# A Helical Minibinder Against GemA

The starting design was a 77-residue minibinder that laid its second and third helices against the regulatory protein GemA from Neisseriaceae, with further contacts from its first helix. Every structure and binding outcome here was computed, and none came from measurement.

Target sequence, possibly a single domain of GemA: MFEPQEDMAGQVKKIRALWLELHRLGAVRNPSELALAKFVKRMTGVDYQGWLDVDNASKVIEHLKKWVLRVVGTV

Starting binder sequence: MEELLEKILRRMTEEELIELLMELMDDMVELERVRVRVLEHGSEEKRREFRRMYIRMYREHIRIMRRVIERIRELRQ

Modelled complex:
């Protein structure tokens, strides 16, 4: 279920935080905001994470959460 | 970010640092491609937002590339 009243600035901040967490965990070695933008473009077709709509932002967030869990689970 | 970046770069081999530098160079090309798309197809709102974002991303990118190059030089001493 989506959260229709969620602030898009909050979703983008969450995406960035998860990306930095993947970087801290060693799964992502390129820490640049451009690397995140390339990932977002690959997933959604949108050129920059700041332009994601609610549905695409949620998709990216869930993907990144699962990625973090895979990395933490495999140690 | 800077503390985390330094920690990660110190663990990398010269080969890994060179590969990262090549990725960062490719990122610069991608930034220009996004710029072209925004100039050709973007709304005024996107163009305005992109101008601020472009400068920030470009500066961040140059800073990271300089650190990678400096780290490579340190390993070659």
């Amino acid at each position: 279920m989506f959260e229709p009243q969620e602030d898009m600035a909050g979703q983008v901040k969450k995406i960035r935080a998860l990306w930095l967490e993947l970087h801290r965990l060693g799964a992502v070695r390129n820490p640049s905001e451009l690397a995140l933008a390339k990932f977002v473009k690959r997933m959604t077709g949108v050129d920059y994470q700041g332009w994601l709509d609610v549905d695409n932002a949620s998709k990216v967030i869930e993907h990144l959460k699962k990625w973090v869990l895979r990395v933490v689970g495999t140690v | 970010m800077e503390e985390l970046l330094e920690k990660i770069l110190r663990r990398m081999t010269e080969e890994e640092l060179i590969e990262l530098l090549m990725e960062l160079m490719d990122d610069m090309v991608e930034l220009e491609r996004v710029r072209v798309r925004v100039l050709e197809h973007g709304s005024e709102e996107k163009r305005r937002e992109f101008r601020r974002m472009y400068i920030r991303m470009y500066r961040e990118h140059i800073r990271i590339m300089r650190r990678v190059i400096e780290r490579i030089r340190e390993l070659r001493q």

Helix 2 formed salt bridges from binder Asp27 to target Lys38 and from binder Arg37 to target Asp47. Helix 3 ran past target Tyr48 and the stretch from Pro31 to Leu34. Both helices gathered side chains around target Leu34 and Trp51, while helix 1 rested on target His23 and Arg24. Each new design was made from, and compared with, the best one so far, called the baseline.

## Glutamate 30 to isoleucine

Binder Glu30, in helix 2, lay against target Lys38. Its mutation to isoleucine was predicted to weaken binding, and no reliable pose emerged. An acid may suit the neighbouring lysine better than a hydrocarbon does, even without a salt bridge.

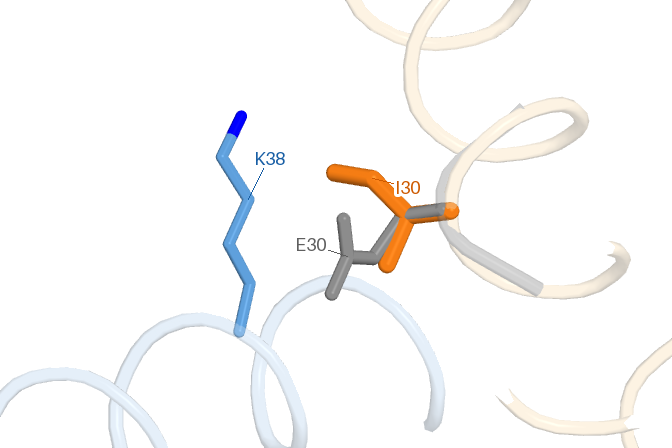
Glutamate 30 to isoleucine beside target Lys38, with the old side chain gray, the new one orange and the target blue. Each close-up shows one of several predicted models, with close polar atoms joined by dashes; the text counts only contacts that most of the models share.

## Aspartate 27 to glutamine

Binder Asp27, in helix 2, hydrogen-bonded to target Asn30, touched Leu34 and paired with Lys38. The glutamine design was far inferior by the score and could not be placed with confidence. A longer, neutral amide cannot form the salt bridge, which probably contributed.

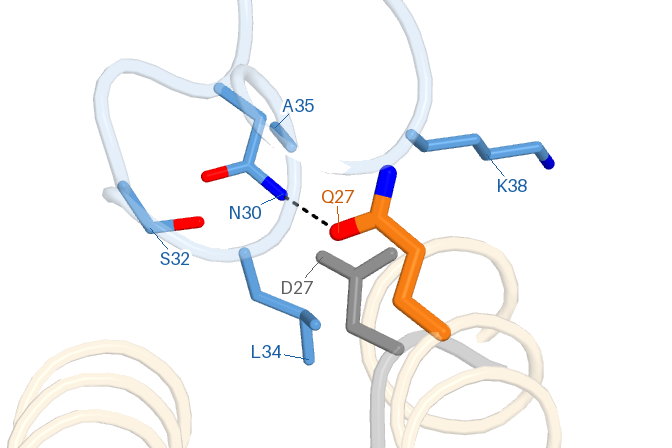
Aspartate 27 to glutamine among target Asn30, Leu34 and Lys38.

## Arginine 56 to glutamate and glutamate 60 to asparagine

In helix 3, binder Arg56 paired with target Glu33 and hydrogen-bonded to Tyr48, close to the like charge of Arg16. Binder Glu60 touched target Ser32 and hydrogen-bonded to the backbone of Glu33, near its acidic side chain. Mutating both was predicted to weaken binding greatly, and the pose became uncertain. The original polar bonds may have been worth more than the repulsions cost.

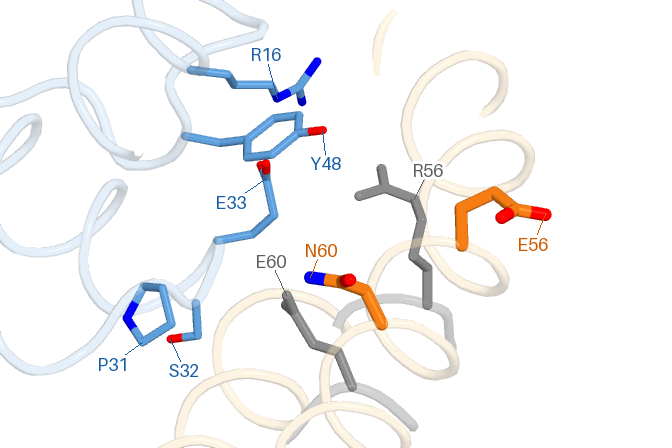
Arginine 56 to glutamate and glutamate 60 to asparagine, with target Arg16, Ser32, Glu33 and Tyr48.

## Leucine 4 to phenylalanine and leucine 31 to glutamate

Binder Leu4, in helix 1, touched target Arg24, and binder Leu31, in helix 2, met target Leu34. The double mutant proved far inferior by the score, with no dependable pose. Placing a charge against a leucine was a plausible cause, though the bulkier phenylalanine could also have mattered.

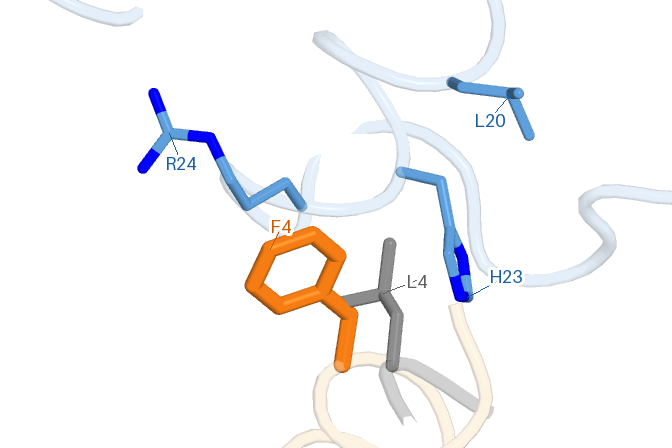
Leucine 4 to phenylalanine near target Leu20, His23 and Arg24.

## Isoleucine 8 to histidine and lysine 46 to arginine

Binder Ile8, in helix 1, rested on target His23, and binder Lys46, in helix 3, on target Trp51. Together the mutations were predicted to strengthen binding greatly, and this design became the baseline. Both contacts persisted, and His8 added a hydrogen bond to the backbone of target His23. That bond may have helped, as may arginine's flat charged group beside an indole ring, but their effects were not separated.

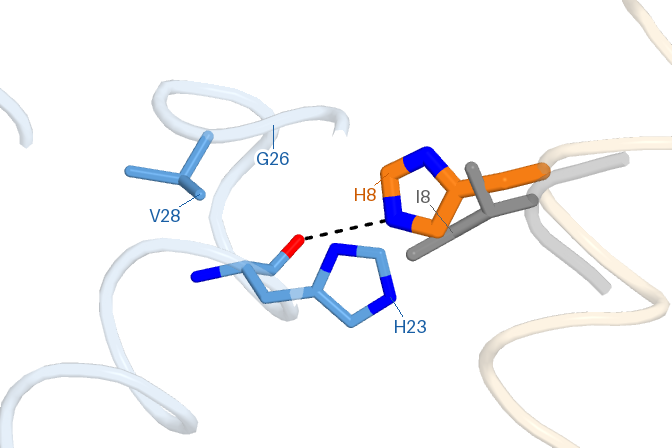
Isoleucine 8 to histidine with target His23, Gly26 and Val28.

## Leucine 24 to isoleucine and phenylalanine 50 to tyrosine

Binder Leu24, in helix 2, only grazed target Asn30, while binder Phe50, in helix 3, pressed against target Trp51. By the score, the new design fell far below the baseline. Its placement was too uncertain to explain why, although a buried hydroxyl or altered helix packing could have been costly.

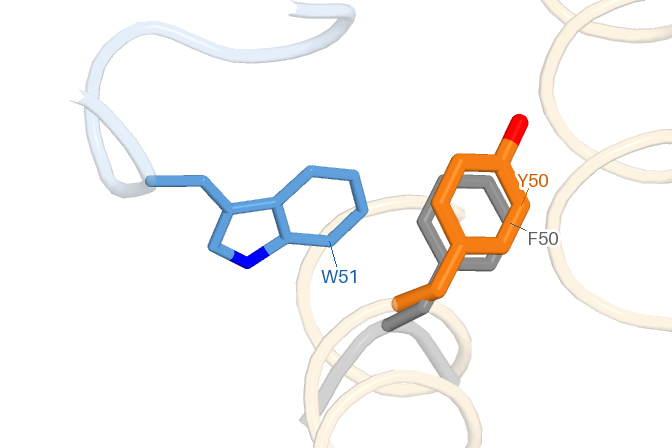
Phenylalanine 50 to tyrosine beside target Trp51.

## Arginine 37 to lysine

Binder Arg37, in helix 2, bridged to target Asp47 near the positive charge of target Lys41. Lysine here was predicted to weaken binding sharply. Yet it kept the bridge, while binder Glu30 gained one to target Lys41 and binder Val34 reached target Trp51. The contacts did not explain the loss, but positive charge alone appeared insufficient.

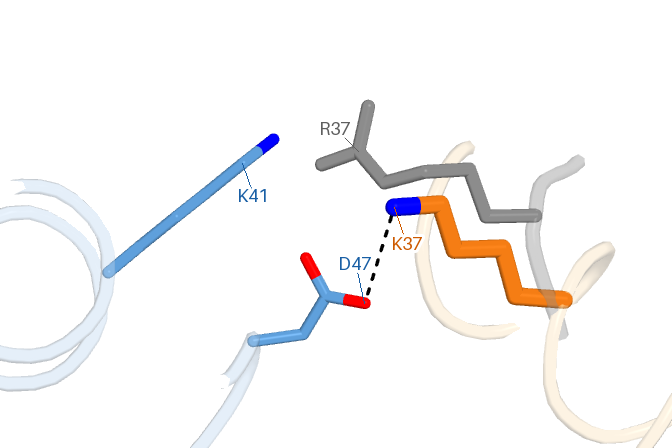
Arginine 37 to lysine with target Lys41 and Asp47.

## Leucine 20 to glycine

Binder Leu20, in helix 2, leaned on target Asn30. With glycine, the design was far inferior by the score and lacked a trustworthy pose. Removing the side chain probably cost packing, and glycine's flexibility may have loosened the helix.

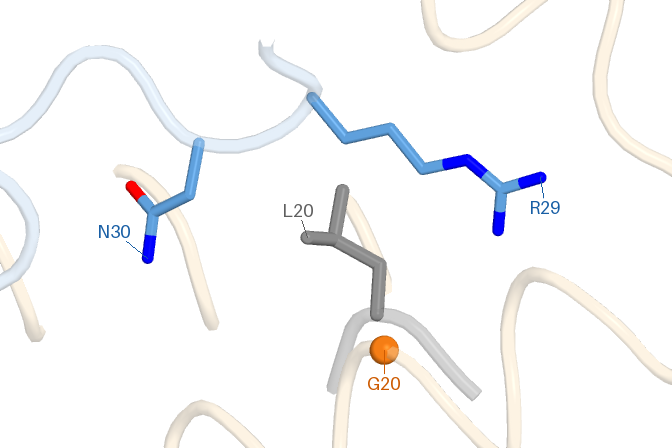
Leucine 20 to glycine near target Arg29 and Asn30.

## Glutamate 30 to lysine and glutamate 60 to aspartate

Binder Glu30 adjoined target Lys38, and binder Glu60 reached target Ser32 and the Glu33 backbone. These mutations were predicted to weaken binding severely, leaving the arrangement of the complex in doubt. Lysine may have repelled target Lys38, and the shorter aspartate may have missed the backbone hydrogen bond.

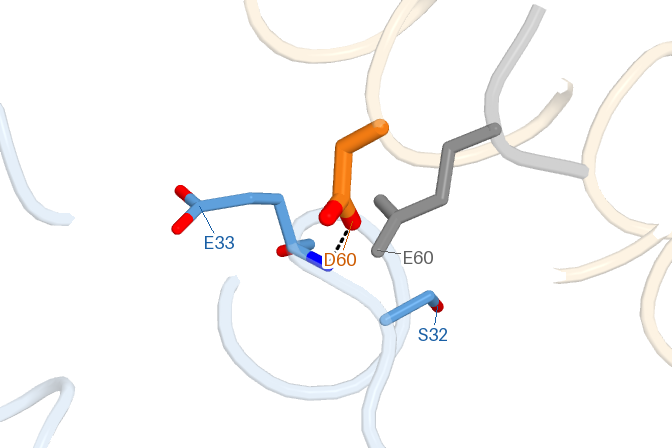
Glutamate 60 to aspartate beside target Ser32 and Glu33.

## Aspartate 27 to glycine and arginine 56 to histidine

Binder Asp27 engaged target Asn30, Leu34 and Lys38, while binder Arg56 linked target Glu33 and Tyr48. Replacing both gave a design far inferior by the score, without a credible pose. Each of the two main helices had lost a salt-bridging residue, a likely reason.

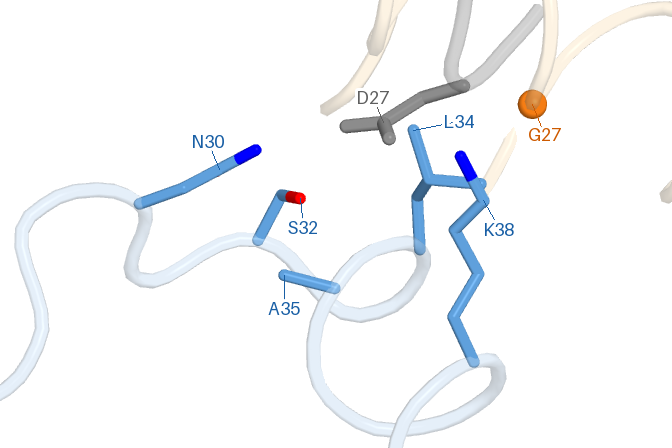
Aspartate 27 to glycine with target Asn30, Leu34 and Lys38.

## Arginine 56 to asparagine

Binder Arg56, the partner of target Glu33 and Tyr48, was next mutated alone. Asparagine was predicted to weaken binding. It made no lasting contact with the target, and binder Glu60 no longer sat near the charge of target Glu33. Arginine's reach and bonds apparently outweighed the nearby repulsions.

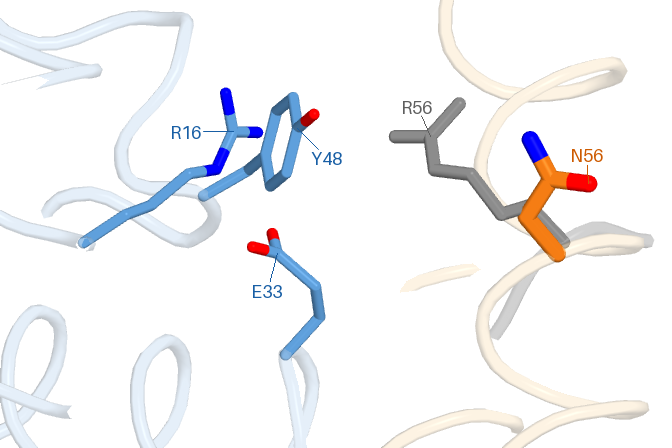
Arginine 56 to asparagine among target Arg16, Glu33 and Tyr48.

## Methionine 53 to isoleucine

In the baseline, binder Met53 of helix 3 touched target Tyr48 and Trp51. The isoleucine design was superior by the score and became the baseline, retaining His8 and Arg46. Ile53 touched only Tyr48, so added contact was not the explanation. A less flexible side chain may have given up less freedom on settling against the ring.

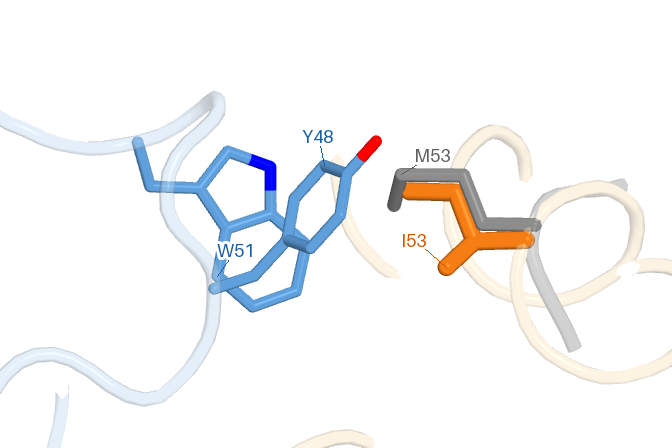
Methionine 53 to isoleucine beside target Tyr48 and Trp51.

## Valine 38 to isoleucine and isoleucine 53 to valine

Binder Val38, in helix 2, met target Trp51, and binder Ile53 met target Tyr48. Exchanging the two left predicted binding about the same, and the baseline stood. Both contacts survived, while target Ser32 gained a hydrogen bond with binder His61 and contact with binder Ile64. The aromatic patch seemed to accept either branched residue, although opposing effects could have cancelled.

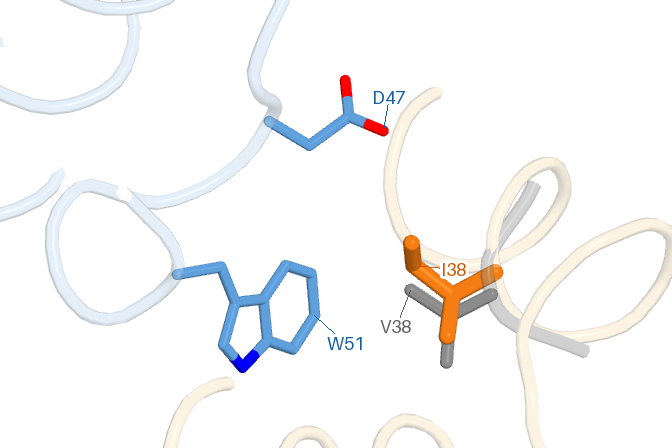
Valine 38 to isoleucine near target Asp47 and Trp51.

## Leucine 4 to aspartate and arginine 46 to glutamate

Binder Leu4 lay across target His23 and Arg24, and binder Arg46 against target Trp51. Introducing the two acids was predicted to weaken binding. Asp4 touched only Arg24, without a salt bridge, and Glu46 stayed on Trp51. Binder His8 and Ile64 gained contacts, but poorer nonpolar packing at position 4 or a negative charge beside the indole may have outweighed them.

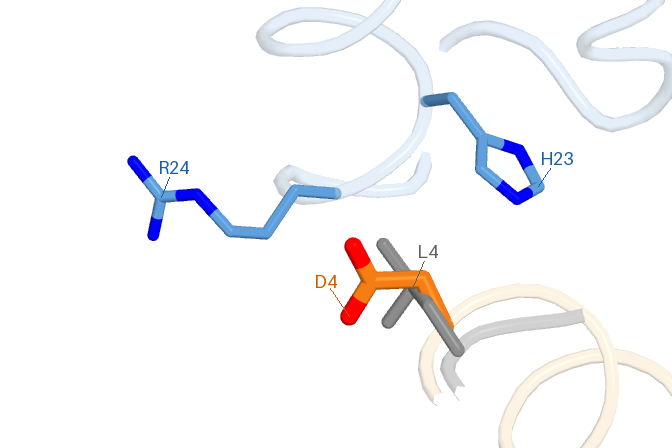
Leucine 4 to aspartate with target His23 and Arg24.

## Valine 34 to threonine and histidine 61 to threonine

Binder Val34, in helix 2, touched target Asp47, and binder His61, in helix 3, touched target Leu34. The design with both threonines was superior by the score and became the baseline. Each kept its predecessor's contact, and binder Ile64 now reached target Ser32. Neither hydroxyl formed a hydrogen bond to the target, but greater polarity beside Asp47 or less bulk beside Leu34 may have helped.

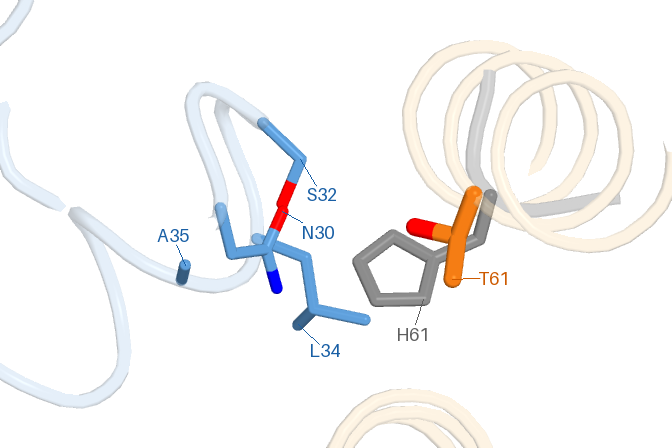
Histidine 61 to threonine among target Asn30, Ser32, Leu34 and Ala35.

## Leucine 24 to arginine and glutamate 30 to leucine

Binder Leu24 brushed target Asn30, and binder Glu30 lay along target Lys38. This pair of mutations was predicted to weaken binding greatly. Arg24 settled against Asn30 and Leu30 against Lys38, but binder Arg56 lost its bridge to target Glu33 and binder Thr61 left target Leu34. The changes in helix 2 seemed to have disturbed the seating of helix 3.

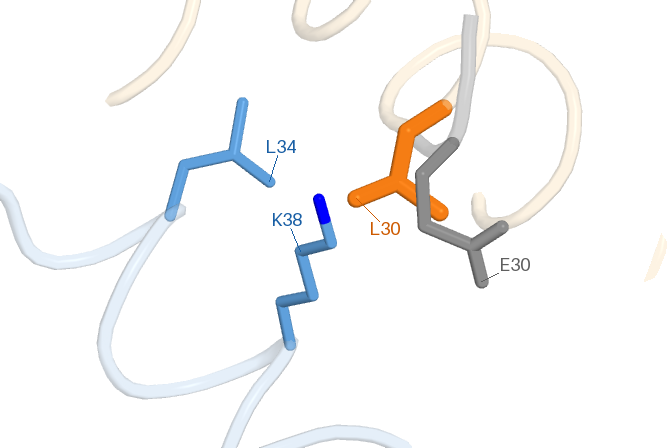
Glutamate 30 to leucine near target Leu34 and Lys38.

## Methionine 12 to arginine and methionine 57 to tyrosine

Binder Met12, in a loop, touched target Arg29, while binder Met57, in helix 3, nestled among target Glu33, Leu34 and Tyr48. The resulting design was far inferior by the score. Arg12 only skimmed target Gly26 and Arg29, perhaps through charge repulsion. Tyr57 kept the old contacts and added target Ala37, but binder Arg56 lost its hydrogen bond to Tyr48, suggesting crowding.

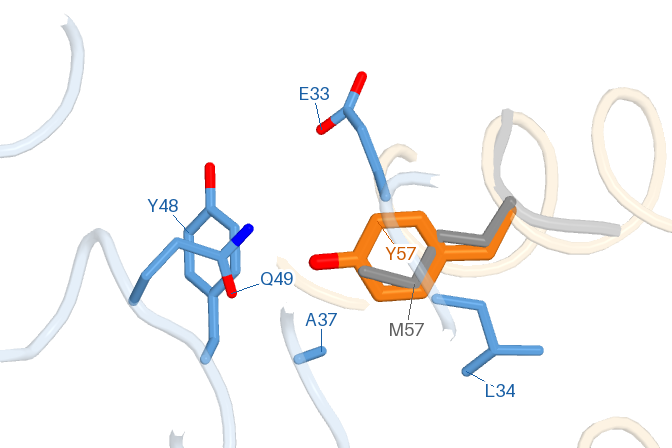
Methionine 57 to tyrosine among target Glu33, Leu34, Ala37 and Tyr48.

## Threonine 34 to lysine and glutamate 60 to arginine

Binder Thr34 adjoined target Asp47, and binder Glu60 engaged target Ser32 and the Glu33 backbone. The two basic replacements were predicted to weaken binding sharply, and no convincing pose resulted. Although both positions faced acids, the long side chains may have fitted poorly, and arginine's side chain cannot accept a hydrogen bond as a carboxylate can.

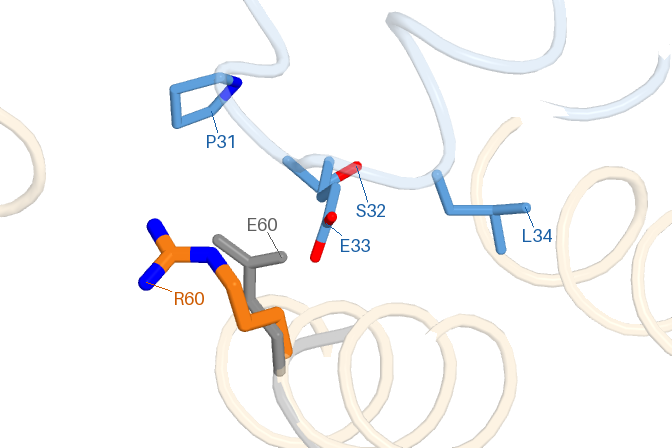
Glutamate 60 to arginine, laid onto the earlier design's pose, with target Pro31, Ser32, Glu33 and Leu34.

## Leucine 20 to phenylalanine

In this baseline, binder Leu20 made only glancing contact with target Arg29 and Asn30. Phenylalanine was roughly equivalent by the score and was not retained. Its ring lay against both residues and binder His8 reached target Gly26 and Arg29, while binder Ile64 lost target Ser32. The added contact brought no evident net benefit.

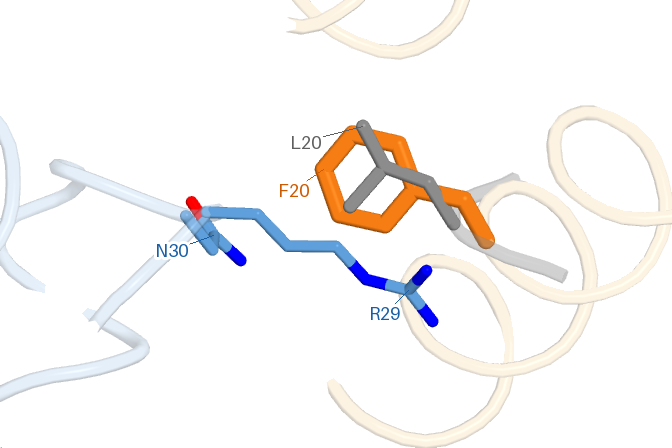
Leucine 20 to phenylalanine beside target Arg29 and Asn30.

## The final design

The best design carried isoleucine 8 to histidine, valine 34 to threonine, lysine 46 to arginine, methionine 53 to isoleucine and histidine 61 to threonine. It was far superior to the start by the score, and its interface was predicted with confidence.

Final binder sequence: MEELLEKHLRRMTEEELIELLMELMDDMVELERTRVRVLEHGSEERRREFRRIYIRMYRETIRIMRRVIERIRELRQ

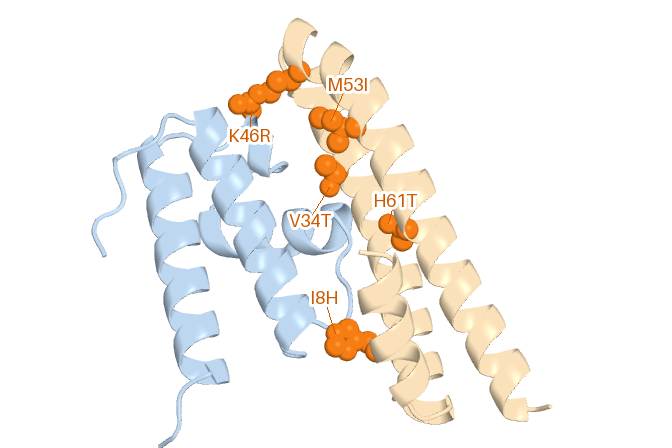
The whole final complex, with the target pale blue, the binder pale orange and the side chains that differ from the start as orange spheres.

## What GemA wants from a binder

The predictions favored polar anchors of particular shape and reach. Single mutations supported binder Asp27 against target Asn30 and Lys38, binder Glu30 beside target Lys38, binder Arg37 against target Asp47, and binder Arg56 between target Glu33 and Tyr48. Binder Glu60 also appeared worth keeping for its backbone hydrogen bond, though it was only changed alongside other residues.

Around these anchors, the models favored nonpolar packing: binder Leu31 and Met57 on target Leu34, binder Val38 and Phe50 on target Trp51, and a compact branched residue at position 53 on target Tyr48. Binder His8 with Arg46, and Thr34 with Thr61, were favored as pairs. Position 20 accepted leucine or phenylalanine.

The predictions argued against glycine at position 20, against neutralizing the anchors, and even against lysine in place of binder Arg37. With less certainty, because the mutations came in pairs, they disfavored acids at binder positions 4, 31 and 46, tyrosine at 50 and 57, and positive charges at 12, 24, 30, 34 and 60. Preserving the geometry of the polar bonds appeared to matter more than adding contacts.